The target is a serine acetyltransferase from Paraburkholderia, possibly just one domain of it, and the binder is a nanobody. The site is made almost entirely of loops, where prolines, glycines and branched side chains lie among charged residues.

Target sequence: MSLWTRAKLCLIDNPRGSMMVGLYRLAHQASVKKRGLSGFNLIWAVPVLLGYKYLTELVLGYEIPAATKIGQGFRIHHGYGIVINKHAIFGKNVDIRHGVTVGCKMLTDGTQGPSPVIEDDVELGANSVIIGGITIGQGAKIGAAAVVTRDVPPRAVMIGNPARQIR

Starting nanobody: QVQLVESGGGLVQAGGSLRLSCAASGSTFRIHVMGWYRQAPGKQRDFLAVIVDTGRTSYADSVKGRFTISRDNAKNTAYLQMNSLKVEDTAVYYCAAKEAYSGGYYYWGQGTQVTVSS

Computed backbone of the complex, before any changes:
């Protein structure tokens, strides 16, 4: 399936999620371009980033920081209540549903710990929680409301709180 | 058990550059994530940068544009290129690493001192 055909299907079937991804992509480019660019571009980038943060967090009710590294093919379904730590890293073709939390946790010495790495082709089910410096392996599926605090192998299916592998 | 050895620390004048290295050895599985943290006297340990074996990176705001993380997957070695150093960058710099799919445990190095003089 061509990229053009996939984009059309996303816009038709999932217009809100496509808009949310589009907003993120525009804001992400602004976050990248404000470094090392002319003063004119910096003047434009700052209002874009502030507008993105205000709109998404205060009006639309989700938090996907512009600086977050998210690979191509990211898909958002419904999208309300998503909260992502800006230092999390997402691979390609990740699907994410509403209410998902992707965050770091404090280490035992009181310092803020590493953030999650979400590999390619992962599906994050509604209201799931991904916490800590863990990796969600390629192609893994995280069930709705699952609470994941340990590494997940590639293509594993995880459910429950605490999450356990069922496949 | 994974052991991390940092090198490249030392004394440097403000505005200068320094390159830190961190070599991982003793791993049973591929080293998936490598990163750098620092701790100044009397402060909590702060995140600086992280790199995944695919090359994807993330940086703390305080060092973005000045520090660059990279890695050599064949050598299980991460590098931190630090440019435009400031006196406030003075700290002990720690390497951290995680093996692929081993429960999420991070290994830490002993640290290397970086001192930036005015």
């Amino acid at each position: 399936m061509s990229l053009w055909t996939r984009a059309k299907l996303c816009l038709i079937d999932n217009p809100r999620g496509s808009m949310m991804v589009g907003l993120y992509r525009l804001a992400h480019q602004a976050s990248v371009k404000k470094r090392g660019l002319s003063g004119f571009n910096l003047i434009w980038a700052v209002p874009v980033l502030l507008g993105y943060k205000y709109l998404t967090e205060l009006v639309l009710g989700y938090e996907i920081p512009a600086a977050t590294k998210i690979g191509q093919g990211f898909r958002i379904h419904h999208g309300y209540g998503i909260v992502i730590n800006k230092h999390a890293i997402f691979g390609k073709n990740v699907d994410i549903r509403h209410g998902v939390t992707v965050g770091c946790k404090m280490l035992t010495d009181g310092t803020q710990g590493p953030s999650p790495v979400i590999e390619d082709d992962v599906e994050l089910g509604a209201n799931s929680v991904i916490i800590g410096g863990i990796t969600i392996g390629q192609g893994a599926k995280i069930g709705a409301a699952a609470v994941v605090t340990r590494d997940v192998p590639p293509r594993a299916v995880m459910i429950g709180n605490p999450a356990r592998q069922i496949r | 058990q994974v052991q991390l050895v940092e090198s490249g620390g030392g004394l440097v004048q403000a505005g200068g550059s320094l390159r830190l290295s961190c070599a991982a050895s003793g791993s049973t599985f591929r080293i998936h994530v490598m990163g750098w943290y620092r701790q100044a006297p009397g402060k909590q340990r702060d995140f600086l940068a992280v790199i995944v074996d695919t090359g994807r990176t993330s940086y703390a705001d305080s060092v973005k544009g000045r520090f660059t993380i990279s890695r050599d997957n064949a050598k299980n070695t991460a590098y931190l290129q630090m440019n435009s150093l400031k006196v406030e960058d003075t700290a002990v710099y720690y390497c951290a690493a995680k093996e692929a799919y081993s429960g999420g445990y991070y290994y830490w190095g002993q640290g290397t001192q970086v001192t930036v003089s005015s």

Every structure and outcome here is a computed prediction, and none has been measured. Numbering runs sequentially along each chain, not by an antibody scheme, and residues belong to the binder unless marked as the target's. Each trial alters the template, the best design so far, and is judged against it.

Q: What happens with aspartate in place of Tyr106, in CDR3?

A: Predicted affinity decreases sharply. The tyrosine rests against target Pro114 and Gly133, while the variant has no reliable pose. A short, charged side chain is probably a poor cover for this largely nonpolar patch.

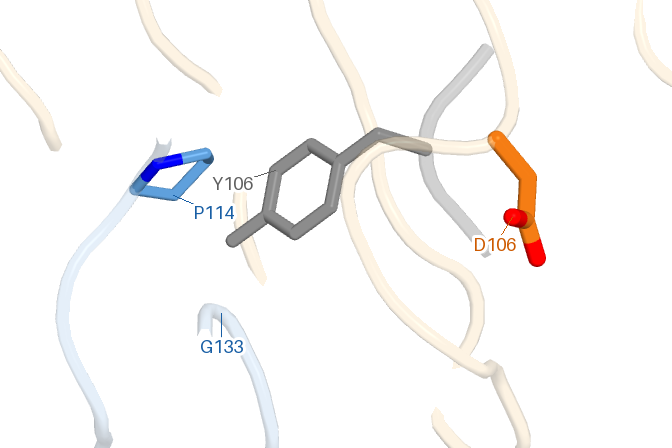
Aspartate in place of Tyr106, overlaid on the earlier pose, with the old side chain gray, the new one orange, and target Pro114 and Gly133 blue. Throughout, dashed lines are the polar contacts of just the one model drawn; the description keeps to bonds found in a majority of the models.

Q: What about asparagine in place of Val33, in CDR1, with tryptophan in place of Tyr106?

A: The pair is expected to hurt badly. Val33 only grazes target Val117, and Tyr106 covers target Pro114 and Gly133. The variant cannot be placed with confidence, and this trial alone cannot say which substitution is responsible.

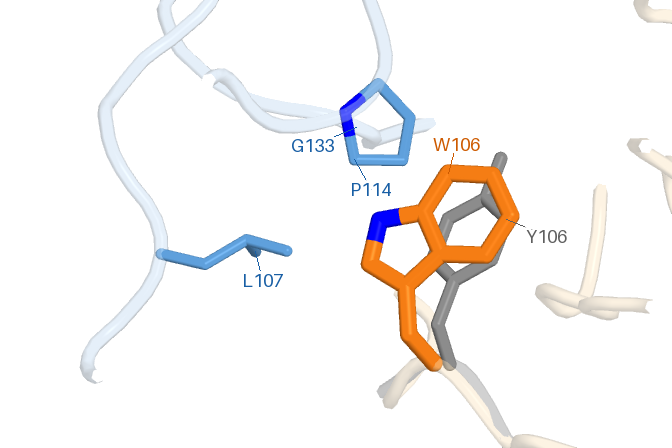
Tryptophan in place of Tyr106, overlaid on the earlier pose, with target Leu107, Pro114 and Gly133.

Q: How does threonine in place of Tyr101, in CDR3, fare?

A: It brings a large predicted loss. The tyrosine lies against target Thr135, Gly137, Pro153 and Pro154, hydrogen bonds to target Glu119, and bonds through its backbone to target Asp151. No dependable pose remains, plausibly because threonine keeps a hydroxyl but lacks the ring's reach and breadth.

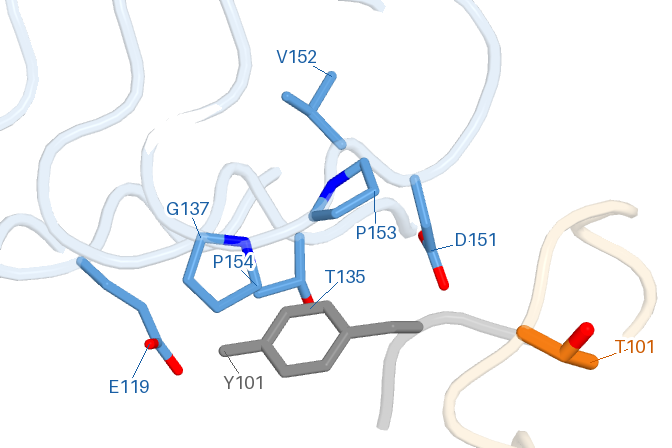
Threonine in place of Tyr101, with target Glu119, Thr135, Gly137 and Pro154.

Q: What does arginine in place of Tyr106 do?

A: It is computed to be strongly unfavorable. The ring on target Pro114 and Gly133 is gone, and the pose becomes uncertain. Since both charges fare poorly here, the patch seems to prefer an uncharged ring.

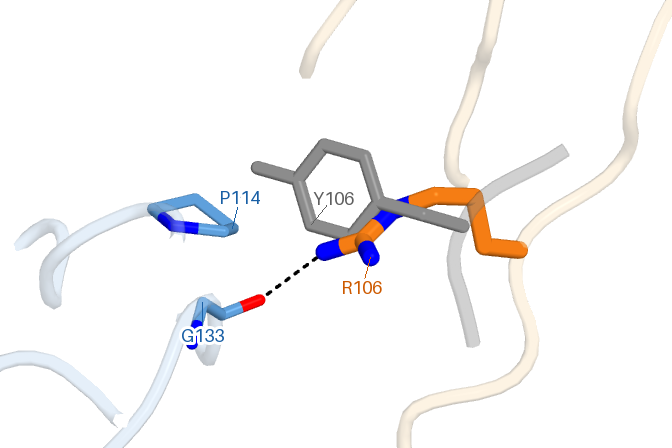
Arginine in place of Tyr106, with target Pro114 and Gly133.

Q: And alanine in place of Gly103, in CDR3, together with arginine in place of Tyr106?

A: Predicted affinity again decreases steeply. Gly103 only brushes target Arg150 and Asp151, and the variant has no trustworthy pose. Arginine alone already does comparable damage, so alanine's effect is unknown.

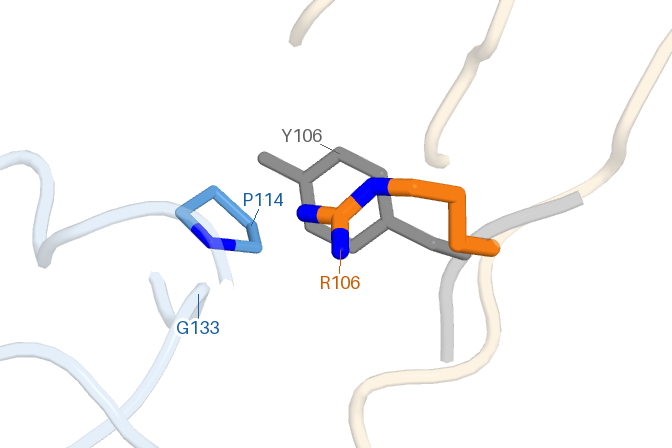
Arginine in place of Tyr106, with target Pro114 and Gly133.

Q: What comes of tryptophan in place of Tyr106 by itself?

A: This is a predicted gain, and the variant becomes the template. Tryptophan keeps the packing on target Pro114 and Gly133 and adds a hydrogen bond to that glycine's backbone. The indole offers both a broad face and an NH donor, which likely explains the fit. The result also implicates Asn33 in the second trial's loss.

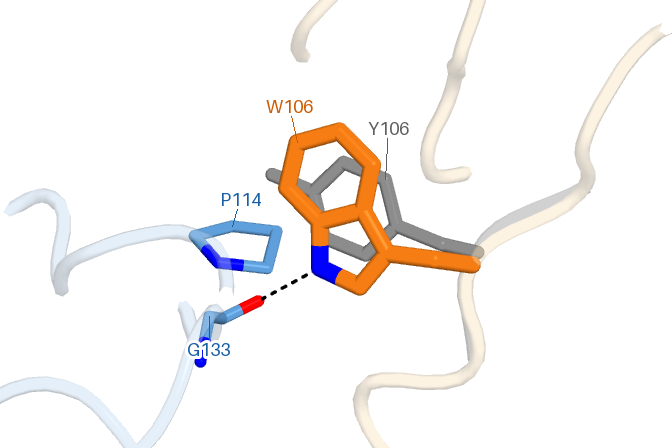
Tryptophan in place of Tyr106, with target Pro114 and Gly133.

Q: What follows from lysine in place of Ala100 and threonine in place of Ser102, both in CDR3?

A: Together they are expected to help, and both join the template. Alanine hardly reaches target Asp151, whereas lysine forms a salt bridge with target Glu119. Position 102 keeps its backbone bond to target Asp151, and Gly103 gains one. Meanwhile His32 loses its bond to target Glu119, and Tyr101 leaves target Pro153. A positive charge plausibly suits this acidic area, though neither substitution is isolated.

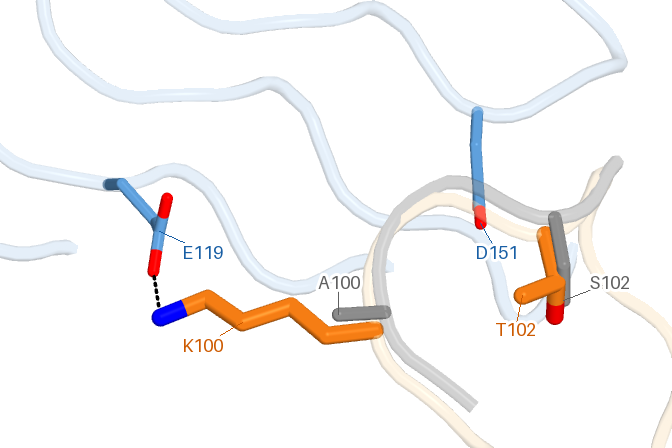
Lysine in place of Ala100 and threonine in place of Ser102, with target Glu119 and Asp151.

Q: How about lysine in place of Tyr101 and leucine in place of Gly104, also in CDR3?

A: The predicted loss is large, and no reliable pose emerges. In the template, both positions bond to target Asp151 through their backbones, and the tyrosine ring lies on target Thr135, Gly137 and Pro154. Removing the ring or crowding the glycine's turn could each be to blame.

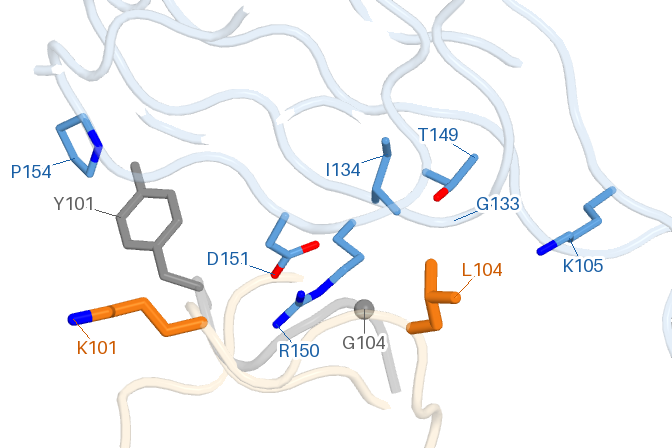
Lysine in place of Tyr101 and leucine in place of Gly104, with target Arg150, Asp151 and Pro154.

Q: What is the effect of phenylalanine in place of Tyr101 with serine in place of Gly103?

A: The combination is computed to be unfavorable. Phenylalanine keeps the backbone bond and packs against target Gly137, Val152, Pro153 and Pro154, but gives up tyrosine's contacts with target Glu119 and Thr135. Positions 103 and 104 both lose their backbone bonds to target Asp151. The retained ring may limit the damage, which could come from either substitution.

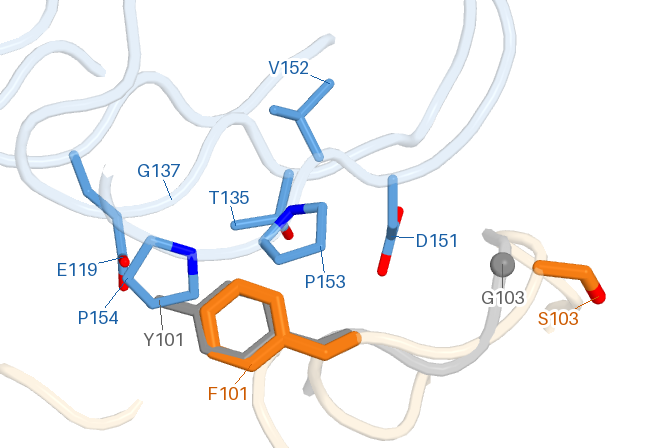
Phenylalanine in place of Tyr101 and serine in place of Gly103, with target Glu119, Asp151 and Pro154.

Q: What about aspartate in place of Thr54, in CDR2, and glutamine in place of Thr102?

A: Predicted affinity increases, and the template takes both. Position 54 has no lasting target contact before or after, and glutamine keeps the backbone bond to target Asp151. His32 regains its bond to target Glu119, but Val52 eases off target Ile89, and Lys64 sits near the like-charged target Arg35. These mixed shifts do not clearly explain the gain.

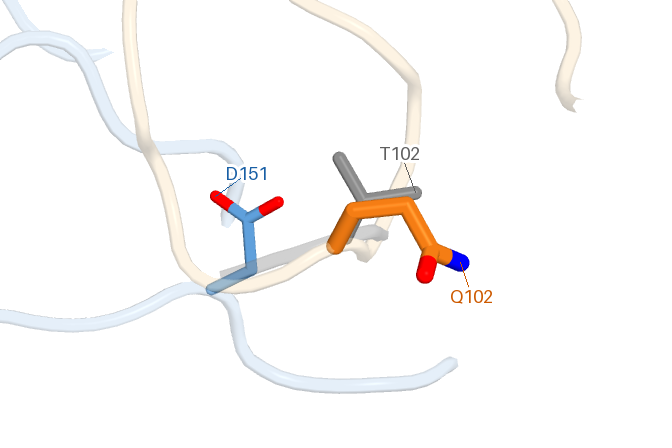
Glutamine in place of Thr102, with target Asp151.

Q: How does the design respond to tyrosine in place of Ser58, in CDR2?

A: This is expected to hurt considerably. Serine hydrogen bonds to target His87 and nestles against it and target Ile89. Tyrosine still touches the histidine, but leaves the isoleucine, packs on target Lys86 and bonds to its backbone instead. Farther away, His32 loses its bond to target Glu119 and Tyr37 leaves target Pro114, suggesting that the bulky ring shifts the binder.

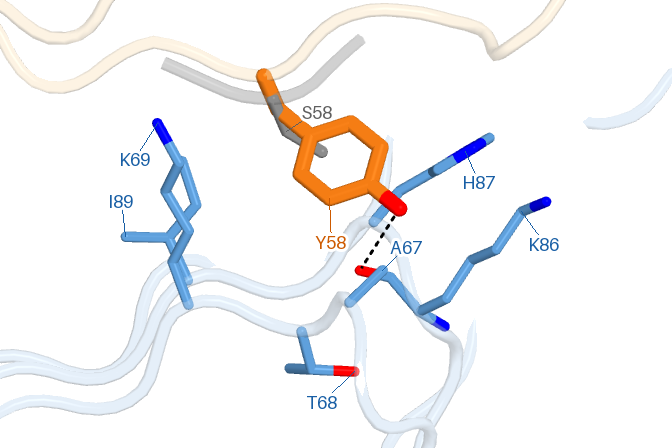
Tyrosine in place of Ser58, with target Lys86, His87 and Ile89.

Q: What happens with isoleucine in place of Lys98 and arginine in place of Lys100, both in CDR3?

A: A large predicted loss results, with an uncertain pose. Lys98 lies along target Gly133 and Ile134, hydrogen bonds to target Thr135 and forms a salt bridge with target Asp151. Lys100 only skims target Glu119 and Asp151 in this template. Isoleucine can make neither polar link, so it is the likelier cause, though it is not tested alone.

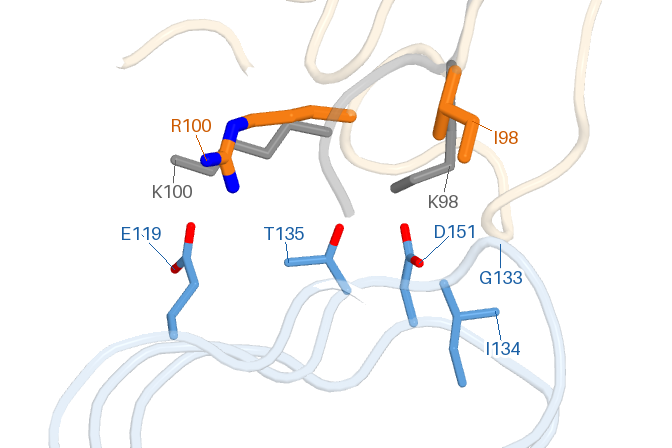
Isoleucine in place of Lys98 and arginine in place of Lys100, overlaid on the earlier pose, with target Glu119, Thr135 and Asp151.

Q: And glycine in place of Tyr101, with tyrosine in place of Trp106?

A: They are computed to be highly unfavorable. Glycine gives up the packing on target Thr135, Gly137 and Pro154, and positions 101 to 103 lose their backbone bonds to target Asp151. His32 also leaves target Val117. Tyr106 keeps its packing but lacks tryptophan's bond to target Gly133. Both probably contribute, since one removes a ring and the other reverses an earlier gain.

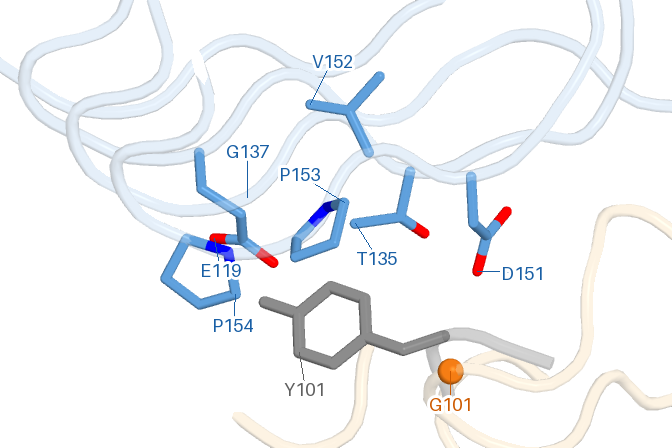
Glycine in place of Tyr101, with target Thr135, Gly137, Asp151 and Pro154.

Q: What does isoleucine in place of Lys100 do?

A: Predicted affinity decreases markedly. Lysine lightly touches target Glu119 and Asp151, and isoleucine only the latter, too small a change to explain the result. Charge may matter, but earlier templates manage with alanine, so a branched, greasy side chain may also be awkward here.

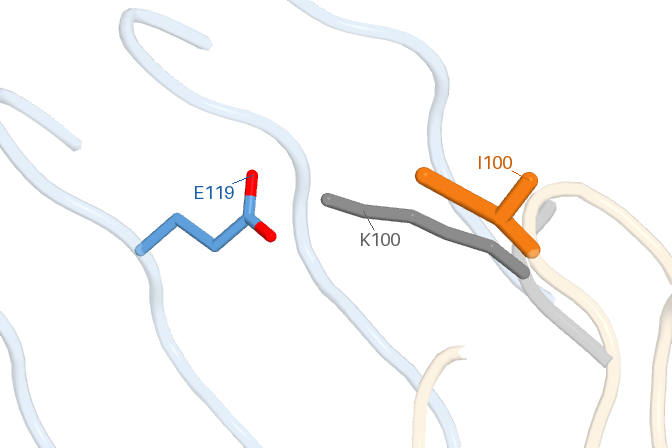
Isoleucine in place of Lys100, with target Glu119.

Q: How do tryptophan in place of Val33 and lysine in place of Gly103 fare?

A: The pair is expected to hurt greatly. Tryptophan reaches target Pro114, where valine only grazes target Val117, but Tyr37 loses that proline. Lys103 lacks glycine's backbone bond to target Asp151, His32 loses its bond to target Glu119, and Lys64 moves away from target Arg35. Either larger side chain may disturb the fit.

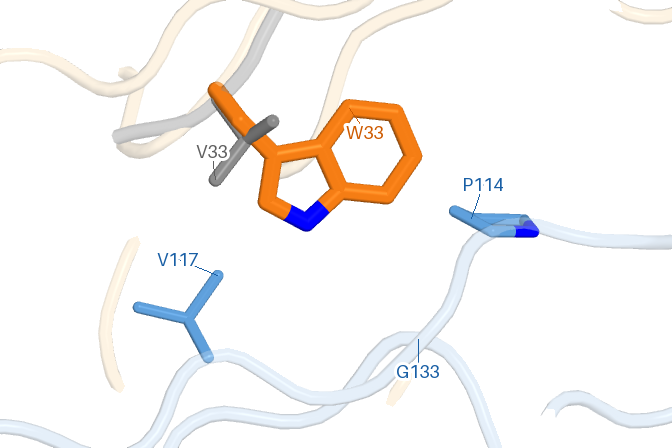
Tryptophan in place of Val33, with target Pro114, Val117 and Gly133.

Q: What about tyrosine in place of Thr57, in CDR2, with glutamate in place of Gln102?

A: This is a predicted loss. Position 57 trades a backbone hydrogen bond to target Lys69 for packing against it, and Tyr37 leaves target Pro114. Glutamate keeps the backbone bond to target Asp151 but brings a like charge near it. The lost contacts or repulsion could be responsible.

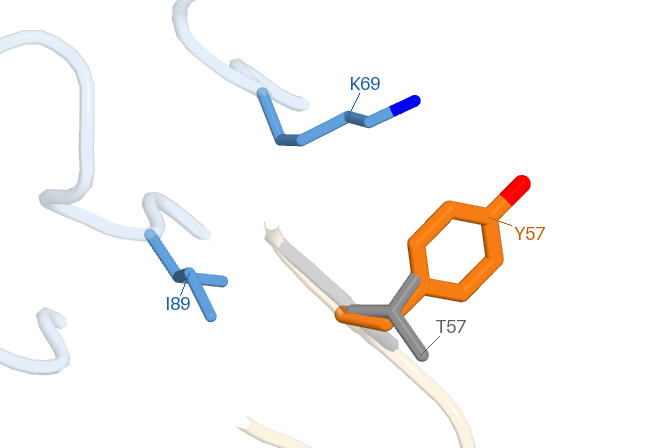
Tyrosine in place of Thr57, with target Lys69 and Ile89.

Q: What comes of tryptophan in place of Val52, in CDR2, and phenylalanine in place of Lys98?

A: The change is computed to be very unfavorable, leaving no dependable pose. Val52 sits lightly by target Ile89 and Val117, where tryptophan may not fit. Phenylalanine, like isoleucine, cannot supply lysine's bonds to target Thr135 and Asp151. Their shares cannot be separated.

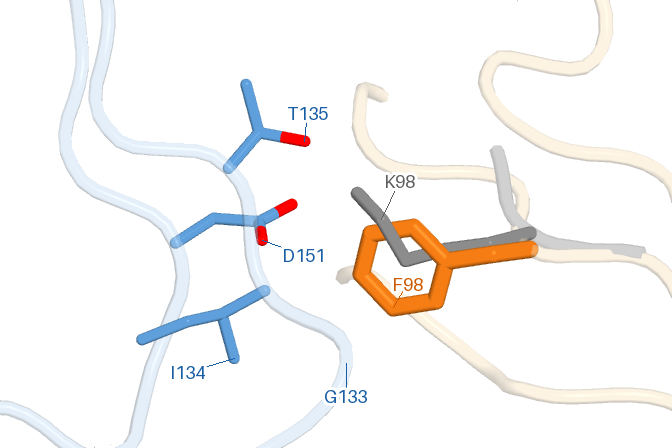
Phenylalanine in place of Lys98, overlaid on the earlier pose, with target Gly133, Ile134, Thr135 and Asp151.

Q: What follows from arginine in place of Ser58 and leucine in place of Gly103?

A: Predicted affinity decreases heavily, and the variant cannot be placed confidently. In the template, serine bonds to target His87 and glycine's backbone to target Asp151. Arginine may be too large, as tyrosine seems to be, and leucine may strain the loop.

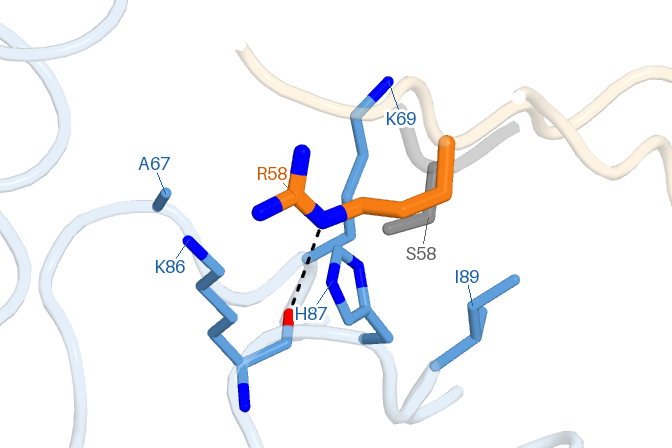
Arginine in place of Ser58, with target Lys86, His87 and Ile89.

The best design overall comes from the tenth trial and carries Asp54, Lys100, Gln102 and Trp106. Its modelled interface is confident, and it shows a large predicted gain over the start.

Final sequence: QVQLVESGGGLVQAGGSLRLSCAASGSTFRIHVMGWYRQAPGKQRDFLAVIVDDGRTSYADSVKGRFTISRDNAKNTAYLQMNSLKVEDTAVYYCAAKEKYQGGYWYWGQGTQVTVSS

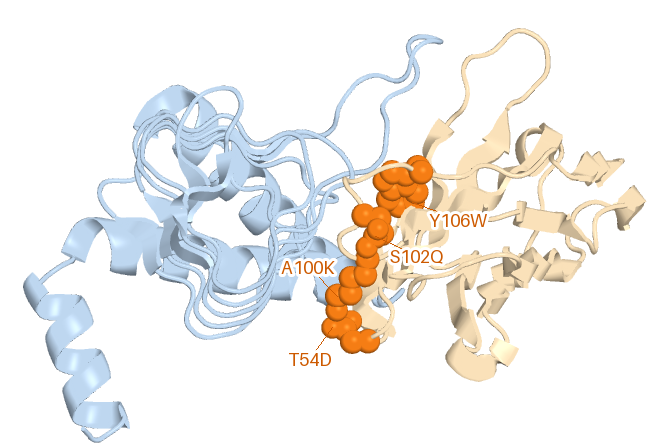
The final complex, with the target pale blue, the binder pale orange, and side chains that differ from the start as orange spheres.

The predictions favor an interface carried chiefly by CDR3: tryptophan at 106 over target Pro114 and Gly133, tyrosine at 101 against target Thr135, Gly137 and Pro154, and lysine rather than isoleucine at 100. They also favor keeping Lys98, Gly103 and Gly104, although these are changed only in pairs. The backbone from 101 to 104 bonds to target Asp151, and position 102 accommodates serine, threonine or glutamine. Outside CDR3, small, polar Ser58 suits target His87, while His32 and Asp61 supply links to target Glu119 and Lys86, respectively. The predictions argue against charge at 106, loss of the ring at 101 and bulk at 58, and more tentatively against nonpolar residues at 98 or replacing Val33 and the two glycines.